Client: The target is ribosomal RNA small subunit methyltransferase G: MNLVAASTLKDLWRRHMLDSAQLHRYIPKESRVLVDFGSGAGFPGLVLAIMGVPDVHLVESNQRKCAFLREAARVTHTHVTIHCGRAESLTPWPADVVTARALSSLSLLLEYAEPFLTPKTVCLFPKGRGVKEELMETQKTWKIAFDMLYSVTDTQGTILRLEAISRDRAC

The starting minibinder is: NESEDEEIREEFKRLIEEFEELYKKAKNPEFKKEIKEDIRAQKKILRGYEAKELKGFIKLLRKIAKLLKIELRDEKKKKR

Predicted structure:
């Protein structure tokens, strides 16, 4: 049982852990509540919890991935709250940080994140080569302040940091 | 605390050395390539991050090192 769980972690984590871990320096120091959408194998949310982010919520709709996340948290002795379901089905709460590594479009990620946003919320999204095009499209609907940050693990990738996020029309 | 900072950086350097030893022991070329990429990233992190930021990485790297040791044992057992 423990060997099978350890084998699963070894296959997934050795390739992606540093990709996730590099986000930690961009989390504001007073941050406590982090929401990670589409957590999958625990990237980046579970990694950030291991590094010491205190109140990490992992949102994952796939039941088998949720079972994996529970086992990974147990094996690493890491406290996280796992929400097994769709982001749209959650009763939201204020988040200090929102993360997602899933391949969803930036616009879709902001739709998931919007109910959790506060004026102080920071979003950290690792993105690939198409980030500039995604930003142009997203800004048609969303007003955002952003930085494109260097990835130490992927010279072709960018860490997109967003803040001051609102829709581009009056609510 | 300058003394605490140096202690943290020295621990990080020891972990890099541990990964370098694992690299030398690994036989599978793809596995060696992955360890080498991890080492490269670790060296960038050591150079570019403040000591207090390295504490979280140290926790992670210890867990990664344990997993790599298990993989090396599995590599030797699965000779074909």

Consultant: Every structure and verdict here comes from prediction, with no affinity measured.

Client: What does A41K do in the binder's second helix?

Consultant: Computed binding goes up, making this candidate the current lead. Ala41 only grazes target Leu18 and Thr153. Lysine lies against both and forms a salt bridge with target Asp19, so its length and charge probably both help. The binder's Ile45 also meets target Leu18, and its Tyr49 hydrogen-bonds to the backbone of target Gln22.

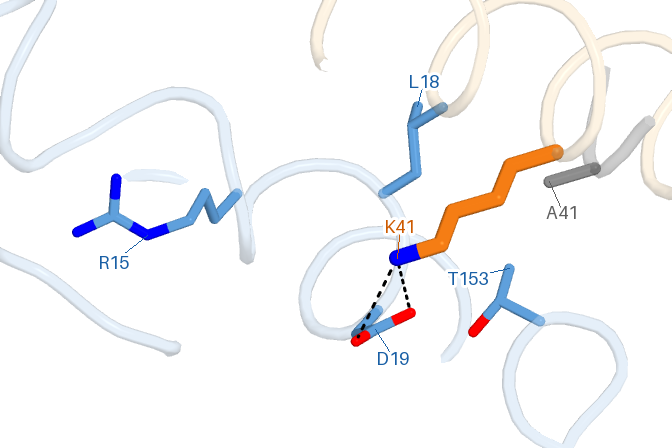
A41K, with the old side chain in gray, the new one in orange, and target Arg15, Leu18, Asp19 and Thr153 in blue. The close-ups each come from a single predicted structure, whose polar contacts are dashed; the text goes by what most predictions agree on, which may be fewer bonds.

Client: And G48A, further along that helix?

Consultant: It is a much poorer predicted binder. Gly48 sits just within reach of target Arg25, and with alanine the binder cannot be placed reliably. There may be no room for a methyl group, or the backbone may need glycine's flexibility.

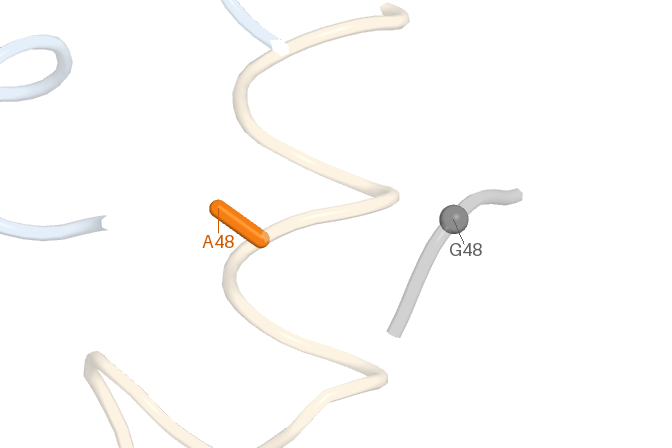
G48A laid onto the earlier design's pose, with no target residue near enough to draw.

Client: What about F57L with L60F in the third helix?

Consultant: Computed binding falls sharply. In the current lead, Phe57 rests against target Leu18, Ala21 and Met51, and Leu60 against target Met17, Val47 and Ile50. The candidate has no dependable pose. Both swaps stay hydrophobic, which suggests that shape matters on this patch, though neither can be blamed alone.

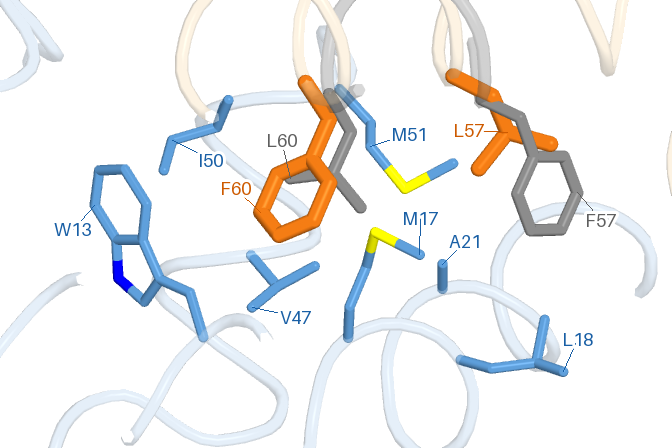
F57L and L60F among target Met17, Leu18, Ala21, Val47, Ile50 and Met51.

Client: How does E34D, in the second helix, fare with F57I?

Consultant: This is a better predicted binder, and both swaps are carried forward. The shorter Asp34 keeps the salt bridge to target Arg14 and now also nestles against it. Ile57 only skims the residues phenylalanine covered, while binder Leu61 gains contact with target Leu18. Either swap could account for the gain.

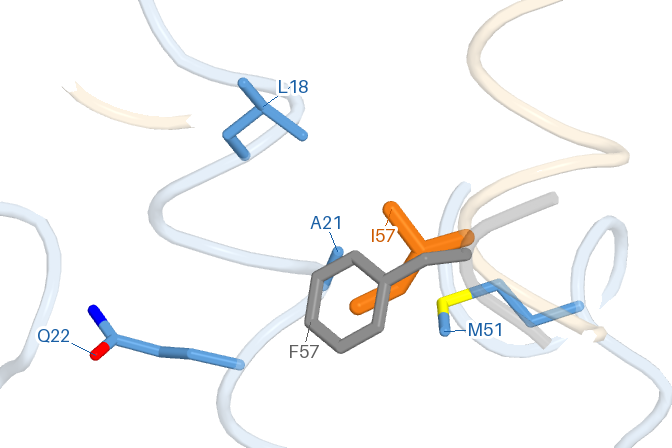
F57I beside target Leu18, Ala21, Gln22 and Met51.

Client: What happens with D34K and K63N?

Consultant: Predicted binding drops steeply, and no reliable complex emerges. Lysine puts a positive charge where Asp34 paired with target Arg14. In the third helix, asparagine may be too short to replace Lys63, which touches target Ile50 and hydrogen-bonds to the backbone of target Thr76.

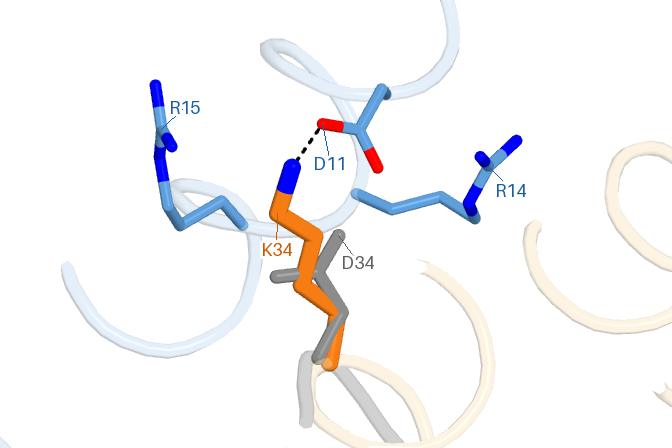
D34K near target Asp11, Arg14 and Arg15.

Client: And D34Y with D38V, a helical turn apart?

Consultant: The pair makes a far poorer predicted binder. Tyr34 leans on target Trp13 and Arg14 but cannot form the salt bridge. Val38 also meets Trp13, whereas Asp38 brushed target Arg14 and Leu18. Binder Glu71 loses its bridge to Arg14 as binder Glu30 gains one. The new contacts apparently fail to repay the losses.

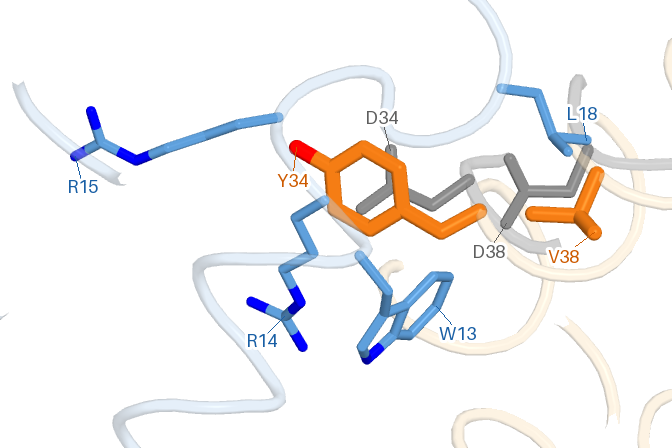
D34Y and D38V with target Trp13, Arg14, Arg15 and Leu18.

Client: What of Y49I, in the loop before the third helix, together with E71M?

Consultant: Computed binding goes down. Ile49 keeps tyrosine's contact with target Arg25 and adds target Val152. Met71 still touches target Lys10 but gives up glutamate's salt bridges to Lys10 and Arg14. The second helix gains contact with target Trp13, while binder Lys44 leaves Val152 and binder Gly48 loses a backbone hydrogen bond to Arg25. Lost charge pairing is one plausible cause.

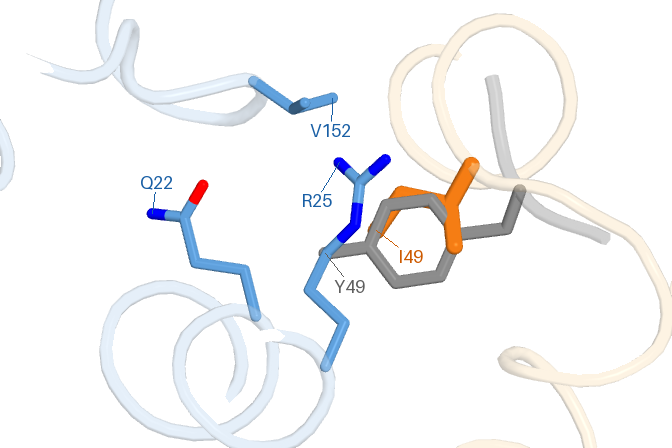
Y49I beside target Gln22, Arg25 and Val152.

Client: How do F31R and I64M turn out?

Consultant: They give a poorer predicted binder. Phe31, in the second helix, lightly touches target Arg14, so arginine there brings like charges together. Met64, in the third, retains isoleucine's contact with target Met17 and reaches Arg14 too. Repulsion may outweigh that addition.

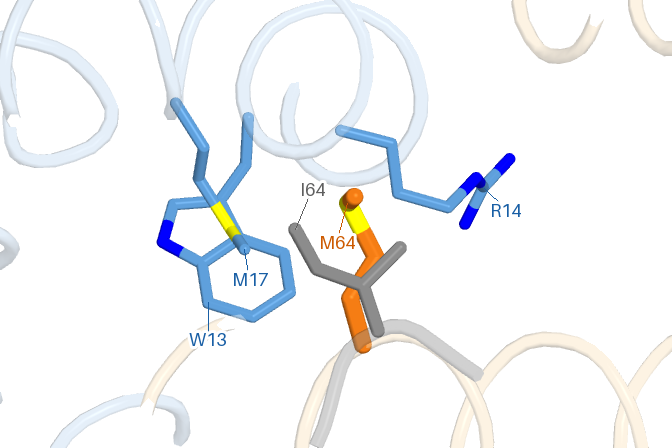
I64M with target Trp13, Arg14 and Met17.

Client: Suppose the swaps are D34N and L60N.

Consultant: Computed binding goes down a long way, and the binder sits differently. Neutral Asn34 loses hold of target Arg14. Asn60 abandons leucine's partners, target Met17 and Val47, for target Ile50 and Thr76, hydrogen-bonding to the latter's backbone. Removing a salt bridge and a hydrophobic anchor together probably unseats the original arrangement.

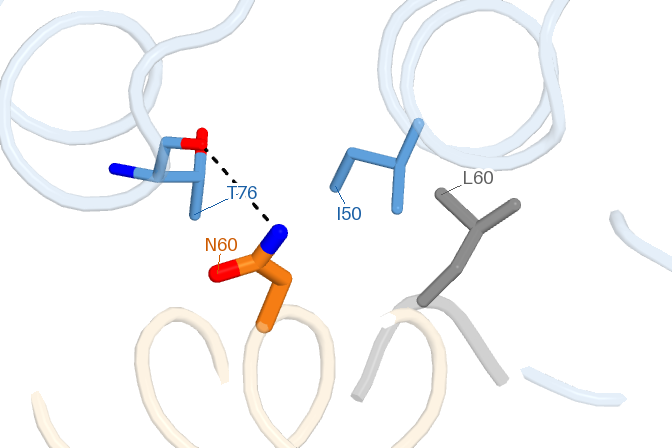
L60N near target Ile50 and Thr76, with the old binder laid onto the new pose.

Client: And I45T with L60S?

Consultant: This candidate is a much poorer predicted binder, without a trustworthy pose. In the current lead, Ile45 in the second helix skirts target Leu18, Val152 and Thr153, and Leu60 covers target Met17 and Val47. Smaller, polar side chains presumably suit these largely oily surfaces badly.

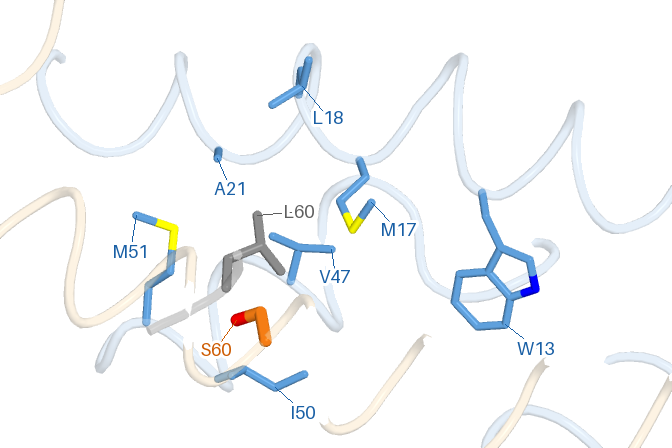
L60S among target Met17, Val47, Ile50 and Met51.

Client: What do K59N and K63L do in the third helix?

Consultant: They lower computed binding. Lys59 has a faint contact with target Ile50, and Asn59 has no stable partner. Leu63 meets target Trp13 instead of Ile50, and its side chain cannot donate lysine's hydrogen bond to the backbone of target Thr76, which may explain the decline. Binder Gly48 also loses its bond to target Arg25.

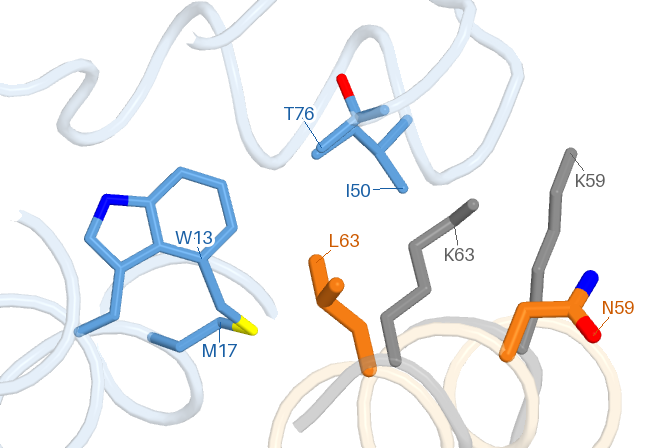
K59N and K63L with target Trp13, Met17, Ile50 and Thr76.

Client: What if F31R is paired with I45E?

Consultant: Predicted binding falls heavily, and the binder's placement becomes uncertain. Arg31 would again approach target Arg14, while Glu45 would put a charge beside hydrophobic target Leu18 and Val152. Both are plausible liabilities, judging from the current lead's structure.

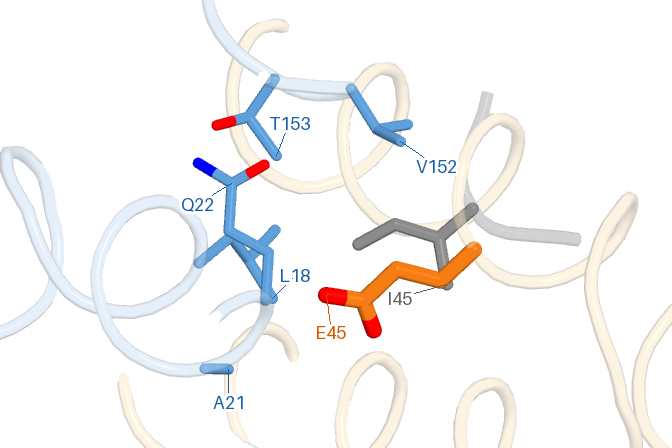
I45E laid onto the earlier design's pose, near target Leu18, Gln22, Val152 and Thr153.

Client: How about E30K alone, in the second helix?

Consultant: Computed binding declines. Glu30 has no lasting contact with the target, but lysine lands near target Arg14, where repulsion is likely. Binder Leu61 also loses touch with target Leu18. Even a position on the rim can apparently matter through its charge.

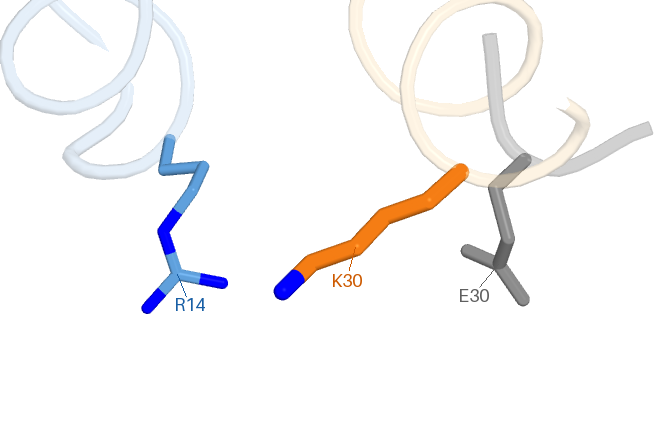
E30K next to target Arg14.

Client: What does G48A do on the current lead?

Consultant: It again gives a far poorer predicted binder that cannot be placed with any certainty. Here the backbone of Gly48 hydrogen-bonds to target Arg25. Alanine has the same backbone groups, so crowding or restricted backbone geometry seems the likelier problem.

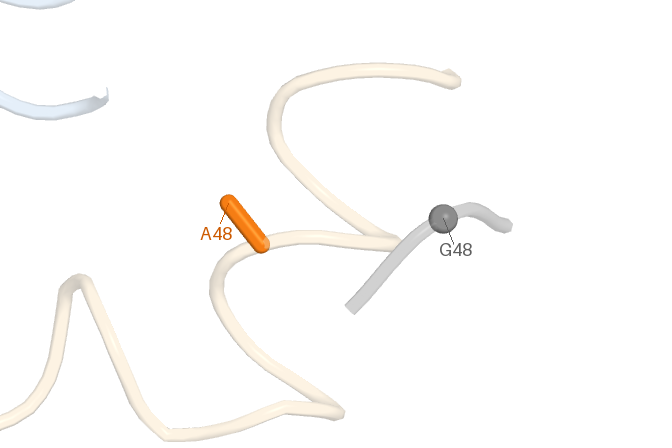
G48A superimposed on the earlier design's pose, with no target residue in drawing range.

Client: What about G56W with L60M, early in the third helix?

Consultant: Computed binding plunges, leaving no dependable pose. Gly56 grazes target Met51, and tryptophan may be too bulky there. Flexible methionine may also fit target Met17 and Val47 less well than Leu60 does.

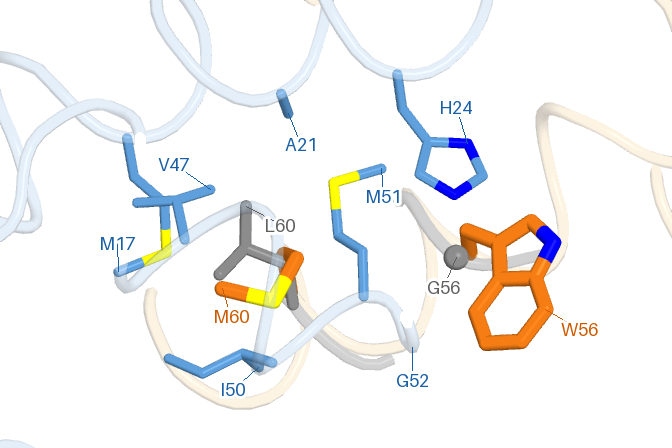
G56W and L60M with target Met17, His24, Val47 and Met51.

Client: And R14S, in the binder's own first helix?

Consultant: Computed binding is essentially unchanged, and the swap is not kept. Neither side chain stays in touch with the target. Binder Lys44 parts from target Val152, and binder Gly48 loses its bond to target Arg25, suggesting that those contacts are dispensable.

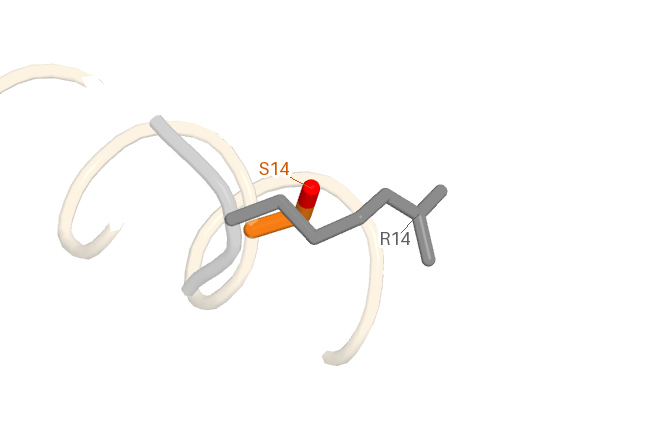
Binder swap R14S, with no target residue close enough to show.

Client: What comes of D38S with K59R?

Consultant: Computed binding rises greatly, and this becomes the current lead. Ser38 lightly touches target Arg14 and Leu18, as aspartate did, and now Met17 too. Where Lys59 grazed target Ile50, Arg59 hydrogen-bonds to the backbone of target Met51. Binder Asp34 gains contact with target Arg15, while binder Gly48 and Leu61 lose their respective contacts with target Arg25 and Leu18. The new bond may help, as may removing a charge beside hydrophobic residues, but the effects cannot be separated.

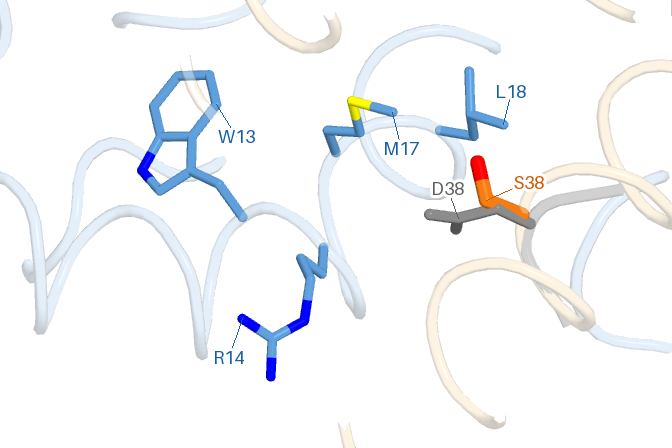
D38S beside target Trp13, Arg14, Met17 and Leu18.

Client: And G56P?

Consultant: It is a better predicted binder and is kept. Glycine only brushes target Met51, whereas proline's ring rests against both Met51 and target His24, and may steady the start of the helix. Binder Leu60 now reaches Met51, although binder Lys63 sits less snugly against target Ile50 and Thr76.

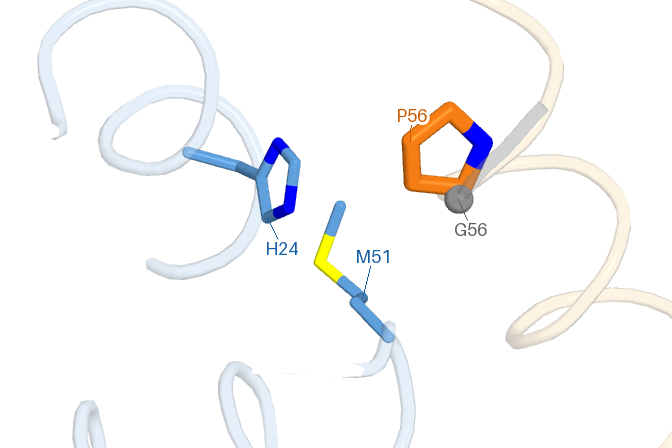
G56P beside target His24 and Met51.

Client: Which design is best overall?

Consultant: The one carrying E34D, D38S, A41K, G56P, F57I and K59R, a far better predicted binder than the start: NESEDEEIREEFKRLIEEFEELYKKAKNPEFKKDIKESIRKQKKILRGYEAKELKPIIRLLRKIAKLLKIELRDEKKKKR

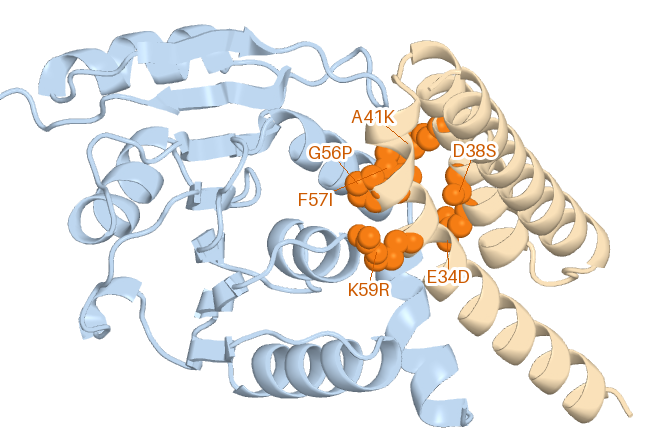
The final complex, with the target pale blue, the binder pale orange and the changed side chains as orange spheres.

Client: So what does this target want from a binder?

Consultant: The predictions favor moderately sized hydrophobic side chains at the center: binder Leu60 against target Met17, Val47, Ile50 and Met51, Ile64 against target Trp13 and Met17, Ile45 against target Leu18, and Pro56 against target His24 and Met51. Around them, they favor binder Lys41 and Glu53 pairing with target Asp19 and Arg25, binder Asp34 beside target Arg14, and long hydrogen-bond donors at binder positions 59 and 63 reaching the target's backbone.

They disfavor alanine at binder position 48 and positive charge near target Arg14. Replacing binder Leu60 or making Ile45 polar also looks risky, though those swaps only appear alongside others.